Substitutions in a minibinder against a dinitrogenase iron-molybdenum cofactor biosynthesis domain-containing protein

The target is a dinitrogenase iron-molybdenum cofactor biosynthesis domain-containing protein from Spirochaetota.

Target sequence: MRIAVIAASEKRSERLTRCAQALSRQFSVEGHVSDFFTTTDSRFSTYDYLVVCSEPSGAGSAMGKKLGVQLSQGGNLVGKRSMAILVKSGLLPRKALANMMKILEKEGMVVTMAELVANEAESAAAAREAPLIRG

Starting binder: DLLKVLVLSDILGPEGAKNLLNDEDIDITVTRKKNTLFIRVTGLDPEEDRKYFIDKMVEKINSKPKYRAIGVEEDIENGEHVIRIEVLILNQ

The two are predicted to dock like this:
């Protein structure tokens, strides 16, 4: 499959990048074509599956503005199967993940899996569990 | 109230405090008795979220030289789960 792994956050985050790259690397190990993005790309809609990786914008549950804007510029994402990955930070990461899912759903994406991850190992594990194939 | 804004800003930074206090479901109050602060939090469900919040808030409090978390309690008041964190002010 062709998979887009997107690291999108309010501020540049080395921890987010490392986790997203671990996901992308794991998909490649499993025989998929996995491309990694840190910026807006109009080609997101051309991929078979999108992995959106983010983190809260601060200590609470807010995700910031950039995530929705970047996705809206990725072409038509209605019906696009996706995974939401939130790097654990702040005080309310589960609520932040729920808010992240709402952002993806607002773009019309189908969130097939949503996970909180603390590190690269958990990120790779999430990639191994991804429901890439329907059914 | 002014006390919760000042204390949470000390612990989380001004942006972090604003971010947390703007959450629709969470209610936070802070009271003071002498050198002790009492942080009361409601609106967090389920139990896993309360335990995580406690763990990370205590971590943040203890990272500041001005403060020390000295007690944590969870209770049910009027059908609501309540977190209480007791914080010692070290230099006052």
């Amino acid at each position: 499959m062709r998979i887009a792994v997107i690291a999108a956050s309010e501020k540049r985050s080395e921890r987010l990048t490392r986790c997203a790259q671990a996901l992308s690397r794991q998909f490649s190990v499993e025989g998929h074509v996995s491309d990694f993005f840190t910026t807006t790309d109009s080609r997101f809609s051309t991929y078979d599956y999108l992995v959106v990786c983010s983190e809260p914008s601060g200590a609470g549950s807010a995700m910031g503005k950039k995530l929705g804007v970047q996705l809206s510029q990725g072409g038509n994402l209605v019906g696009k199967r996706s995974m939401a990955i939130l790097v654990k930070s702040g005080l309310l990461p589960r609520k932040a993940l729920a808010n992240m899912m709402k952002i993806l759903e607002k773009e019309g994406m189908v969130v097939t899996m949503a996970e909180l991850v603390a590190n690269e190992a958990e990120s790779a594990a999430a990639a191994r569990e991804a429901p890439l194939i329907r059914g | 109230d002014l006390l919760k804004v000042l204390v949470l800003s000390d612990i989380l930074g001004p942006e972090g405090a604003k971010n947390l206090l703007n959450d629709e479901d969470i209610d936070i109050t802070v009271t003071r008795k002498k050198n002790t602060l009492f942080i009361r939090v409601t609106g967090l469900d389920p139990e896993e979220d309360r335990k995580y919040f406690i763990d990370k808030m205590v971590e943040k409090i203890n990272s500041k030289p001005k403060y020390r978390a000295i007690g944590v309690e969870e209770d049910i008041e009027n059908g609501e789960h309540v977190i209480r964190i007791e914080v010692l002010i070290l230099n006052q």

All the structures and effects we discuss are computed predictions, and none has been checked by measurement.

1. We begin with the starting binder as the reference and make N35D, at a loop asparagine with no lasting hold on the target. The predicted outlook for binding is neutral. Asp35 makes no steady contact either, so its charge probably has nothing to act on. The reference stays.

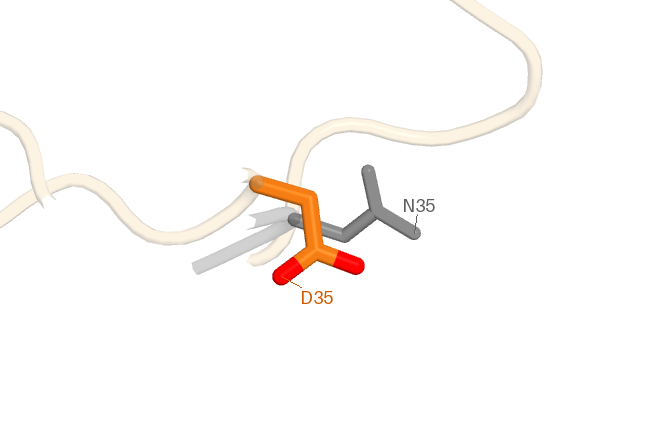
N35D, with no target residue near enough to draw; in close-ups, the old side chain is gray, the new one orange and the target blue. These views use one predicted model apiece and draw its polar contacts as dashes; only those that persist from model to model count as bonds in the text.

2. E15Y replaces a glutamate in helix 2 that has no steady partner on the target. Predicted binding is worse than that of the reference. Yet Tyr15 hydrogen-bonds to target Ser57 and lies against Ser57 and Gly58, while binder Leu12 and Asn19 also gain contacts. These additions do not explain the loss, and we set the design aside.

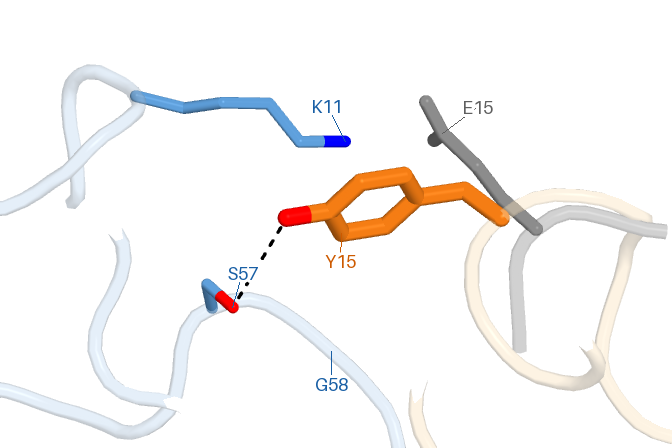
E15Y beside target Lys11, Ser57 and Gly58.

3. Y52L changes a tyrosine in helix 3 that rests against target Leu91 and Pro93. In the model, this renders the binder far less sticky, and no reliable placement emerges. Rings stack well against proline, so a plausible reading is that leucine, although hydrophobic, lacks the broad, flat face this spot needs.

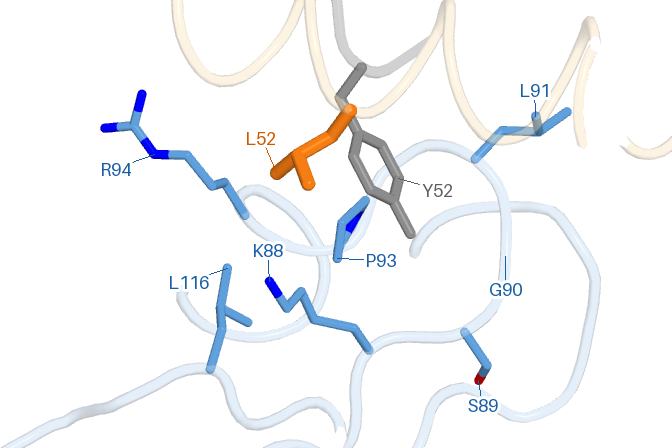
Y52L with target Lys88, Leu91, Pro93 and Arg94.

4. In helix 2, Asn19 touches target Gly58 and hydrogen-bonds to the backbone of Gly60. N19F leaves the design a weaker predicted binder. The bound arrangement is uncertain, so we cannot read new contacts. Phenylalanine's side chain cannot offer the exposed backbone a hydrogen bond, which may be the cost.

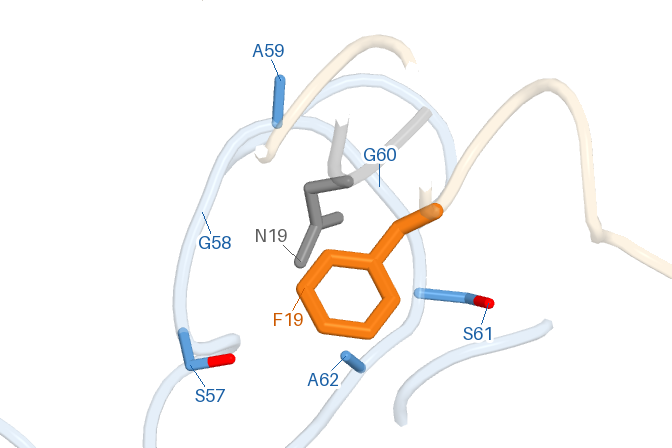
N19F beside the target loop from Ser57 to Ala62.

5. N19D changes that same asparagine, the partner of target Gly58 and Gly60. The predicted outlook is positive. Asp19 keeps the bond to the Gly60 backbone and now nestles against Gly60 and Ala62. A compact carboxylate is a strong acceptor for backbone NH groups, which probably suits this glycine-rich loop. This design becomes the reference.

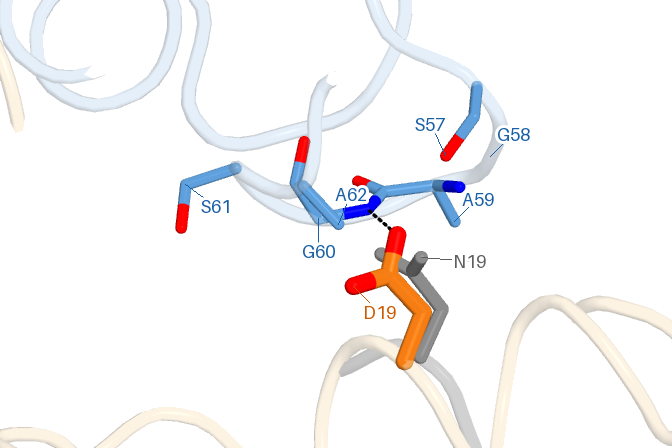
N19D beside the target loop from Ser57 to Ala62.

6. S63A alters a helix 3 serine that does not engage the target. Computed binding is on par with that of the reference. Ala63 also stays out of the interface, so the hydroxyl seems dispensable. We keep the reference.

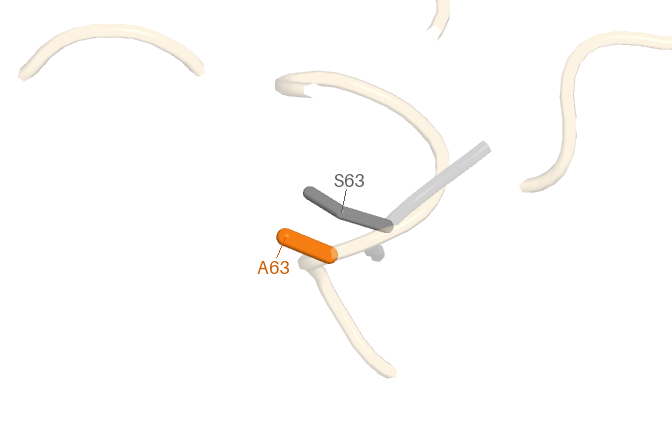
S63A, with no target residue near enough to draw.

7. F53V/K56R changes helix 3, where Phe53 presses on target Leu91 and Leu92, and Lys56 grazes Gly90 and Leu91. The pair renders the modelled binder less sticky. Val53 only brushes Leu91, and Arg56 remains marginal. Binder Glu48 gains contacts from target Leu92 to Arg94, but both it and Asp49 lose their salt bridges to Arg94. Poorer cover of the leucines is a likely cause, though the substitutions are not tested apart.

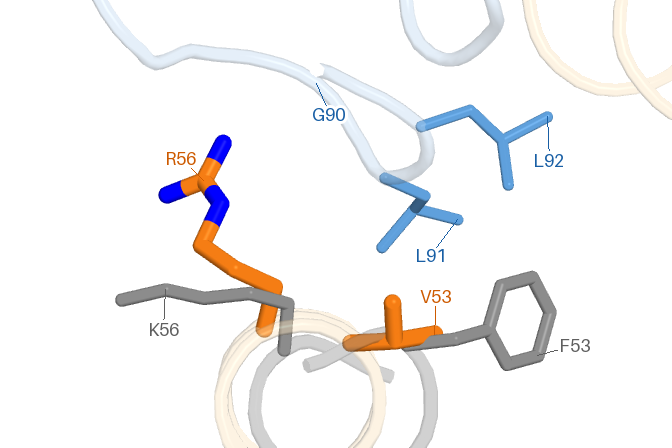
F53V/K56R with target Gly90, Leu91 and Leu92.

8. D23E/I26F changes a binder loop. Asp23 hydrogen-bonds to target Ser61 and pairs with Lys95, while Ile26 touches Leu92. The pair leaves the design a stronger predicted binder. Glu23 bonds to both the side chain and backbone of Ser61 and reaches Leu92, which Phe26 also covers. Binder residues 23 and 25 lose their salt bridges to target Lys95, which instead meets the backbone of binder Asp45. Longer reach, a larger hydrophobic face or both may help. We carry both substitutions into the new reference.

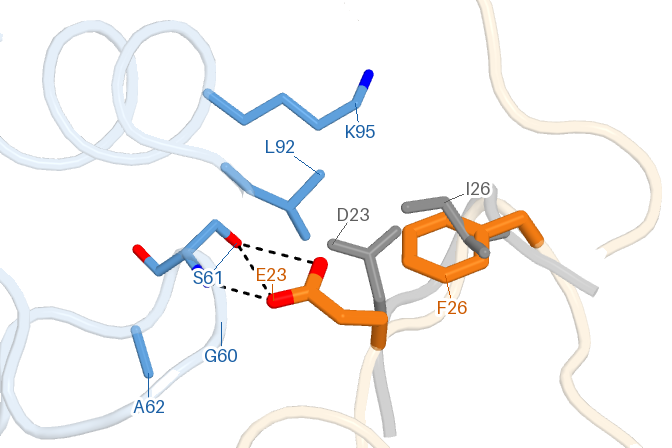
D23E/I26F with target Ser61, Leu92 and Lys95.

9. D1S/K64R/H81P changes loop residues Asp1 and Lys64 and strand residue His81, none in steady contact with the target. The predicted outlook is positive. The new residues also stay clear of the interface, so contacts do not explain the gain, and we cannot credit any one substitution. All three enter the reference.

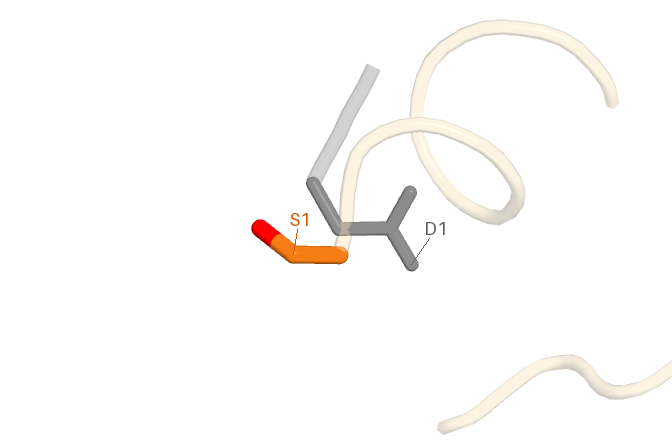
D1S, with no target residue near enough to draw.

10. Next is F26S/E48R/M57A. Binder Phe26, Glu48 and Met57 lie against target Leu92, Arg94 and Leu91, respectively. Predicted binding is far worse than that of the reference. Ser26 and Arg48 lose touch with the target, and Ala57 scarcely reaches Leu91. Stripping cover from the leucines and placing a positive charge near Arg94 could each contribute.

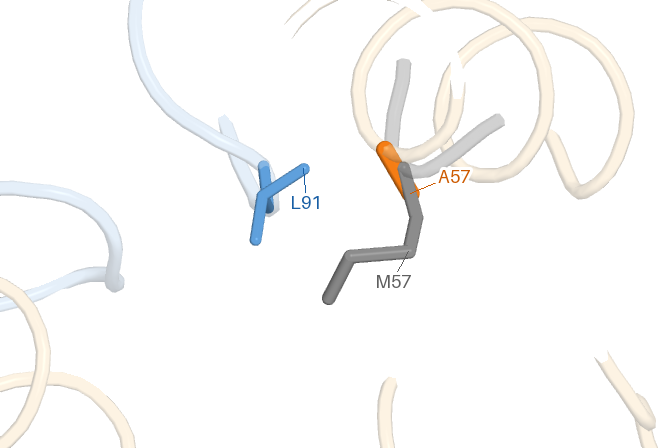
M57A with target Leu91.

11. D19K/E23V/D49E replaces three binder acids. Asp19 now touches target Gly58 and bonds to the backbone of Ala59 and Gly60, Glu23 holds Ser61 and touches Leu92, and Asp49 pairs with Arg94 and Lys95. The set renders the modelled binder far less sticky. Lys19 bonds to target Ser57 instead, Val23 makes only packing contacts, and Glu49 bonds to the Arg94 backbone but forms no salt bridge. The new contacts apparently cannot replace the well-placed carboxylates.

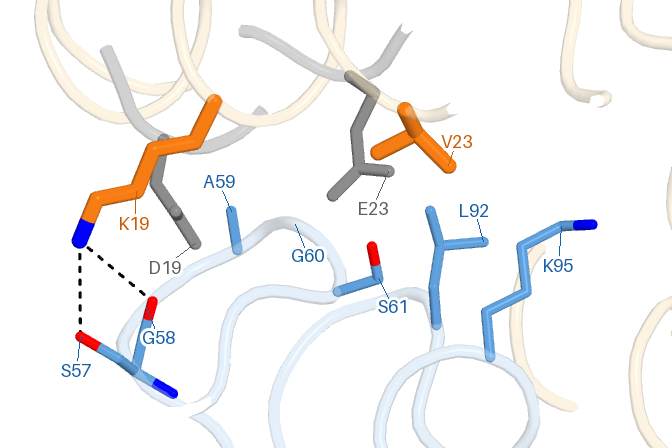
E23V and D19K with target Ser57 to Ser61, Leu92 and Lys95.

12. K34G removes a loop lysine that has no regular contact with the target. It leaves the design an equally good predicted binder. Gly34 is likewise uninvolved, and the loop seems to tolerate the added flexibility. The reference is unchanged.

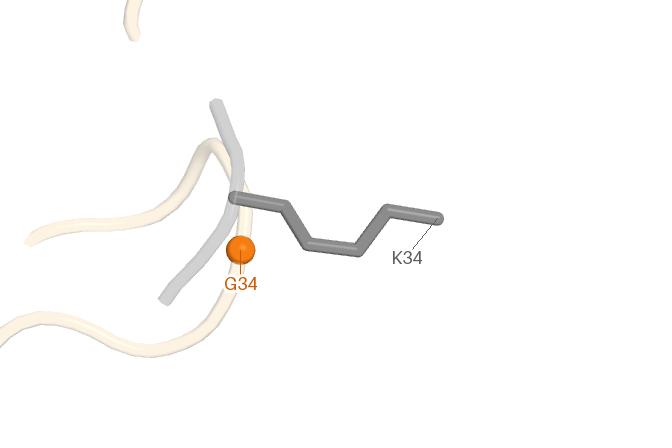
K34G, with no target residue near enough to draw.

13. We return to N35D on the current reference, where Asn35 still has no steady partner. The predicted outlook is neutral. Asp35 again stays out of the interface, and we do not keep it.

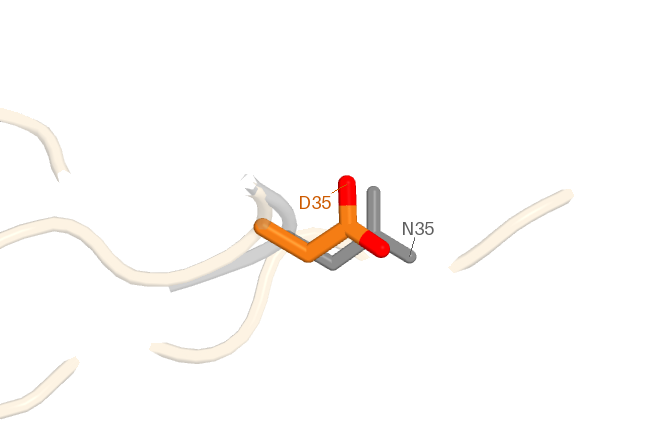
N35D, with no target residue near enough to draw.

14. E23A shortens the glutamate that bonds to target Ser61 and leans on Leu92. Computed binding is far worse than that of the reference. Ala23 loses those contacts, and although binder Asp25 regains its salt bridge to target Lys95, that does not compensate. This lone substitution shows that the side chain at 23 matters in the model, probably for both its reach and its hydrogen bonds.

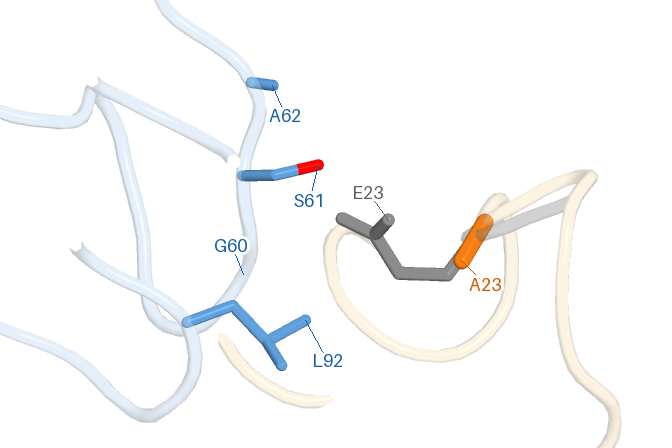
E23A with target Gly60, Ser61, Ala62 and Leu92.

15. In D19S/Y52D/K56S, we change Asp19 at the target's glycine-rich loop, Tyr52 on target Leu91 and Pro93, and Lys56, which skims Gly90 and Leu91. The set renders the modelled binder less sticky. Ser19 keeps the bond to Gly60 but not Ala59. Asp52 leaves Leu91, stays on Pro93 and forms salt bridges with target Lys88 and Arg94, while Ser56 bonds to the Gly90 backbone and touches Leu91. Binder Phe53 loses Leu92, and Asp49 its bridge to Arg94. The new polar contacts may only partly repay these losses.

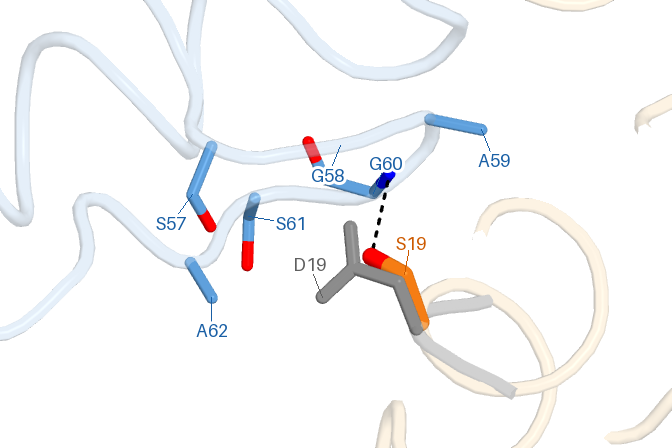
D19S beside the target loop from Ser57 to Ala62.

16. D19F/L20F/K56R changes Asp19, bonded to the backbone of target Ala59 and Gly60, along with Leu20, which rests on target Leu91, and Lys56, which barely reaches it. The set leaves the design a much weaker predicted binder. Phe19 touches target Ser57 and Ala62 without hydrogen bonds, Phe20 spans Leu91 and Leu92, and Arg56 settles on Leu91. Losing the backbone bonds is a likely contributor, consistent with N19F.

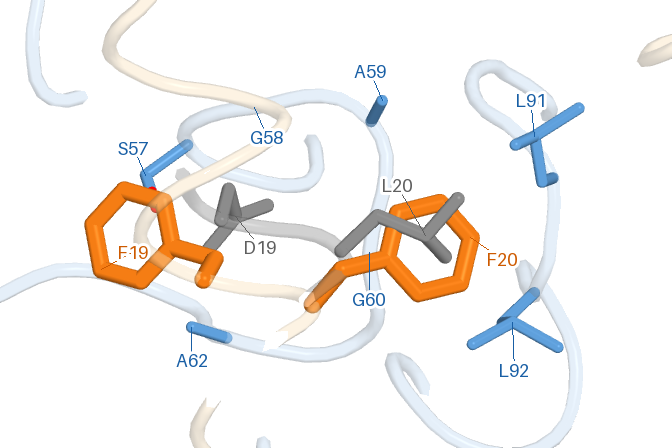
D19F and L20F with target Ser57 to Gly60, Ala62, Leu91 and Leu92.

17. L20Y/E23L/K56P replaces Leu20 on target Leu91, Glu23 on Ser61 and Leu92, and Lys56 at the fringe of Gly90 and Leu91. The predicted outlook is strongly negative, with no dependable bound structure. Leucine cannot make glutamate's side-chain hydrogen bonds, tyrosine may crowd the interface and proline may distort helix 3, but we cannot separate these possibilities.

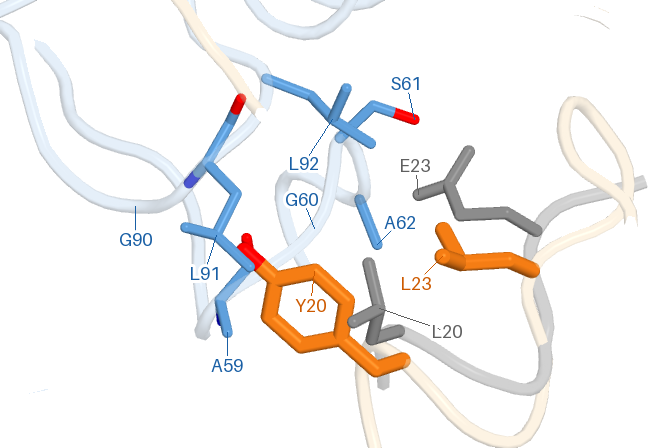
E23L and L20Y laid onto the earlier design's pose, with target Ala59 to Ala62 and Gly90 to Leu92.

The best design overall is design 9, which carries D1S/N19D/D23E/I26F/K64R/H81P. Its interface is modelled with confidence, and its predicted binding is far better than that of the starting binder.

Final binder: SLLKVLVLSDILGPEGAKDLLNEEDFDITVTRKKNTLFIRVTGLDPEEDRKYFIDKMVEKINSRPKYRAIGVEEDIENGEPVIRIEVLILNQ

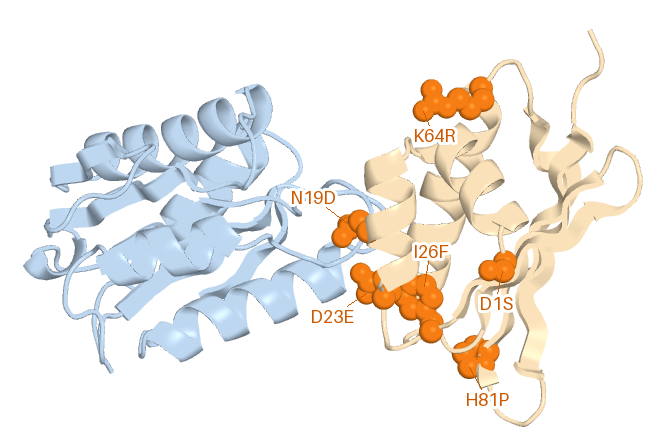
The final complex, with the target pale blue, the binder pale orange and side chains that differ from the start as orange spheres.

So what does this target want? The predictions favor generous hydrophobic cover over its Leu91, Leu92 and Pro93. Binder Leu12, Leu20 and Met57 meet Leu91, Phe26 and Leu44 meet Leu92, and Phe53 spans both. Position 52 does best with tyrosine's ring against Leu91 and Pro93.

Around that patch, the predictions favor acids of the appropriate length: a short aspartate at binder position 19 for the backbone of target Ala59 and Gly60, and a longer glutamate at 23 for Ser61. Binder Glu48 lies against target Arg94, and Asp49 pairs with Arg94 and Lys95, though neither is tested alone.

The predictions argue against phenylalanine at binder position 19, alanine at 23, leucine at 52 and tyrosine at 15. Less directly, since the evidence comes from combined substitutions, they discourage other nonpolar residues at 23, smaller side chains at 26, 53 and 57, and positive charges at 19 and 48. Extra contacts alone do not ensure better predicted binding, especially when they come at the expense of leucine cover or the hydrogen bonds to the target's glycine-rich loop.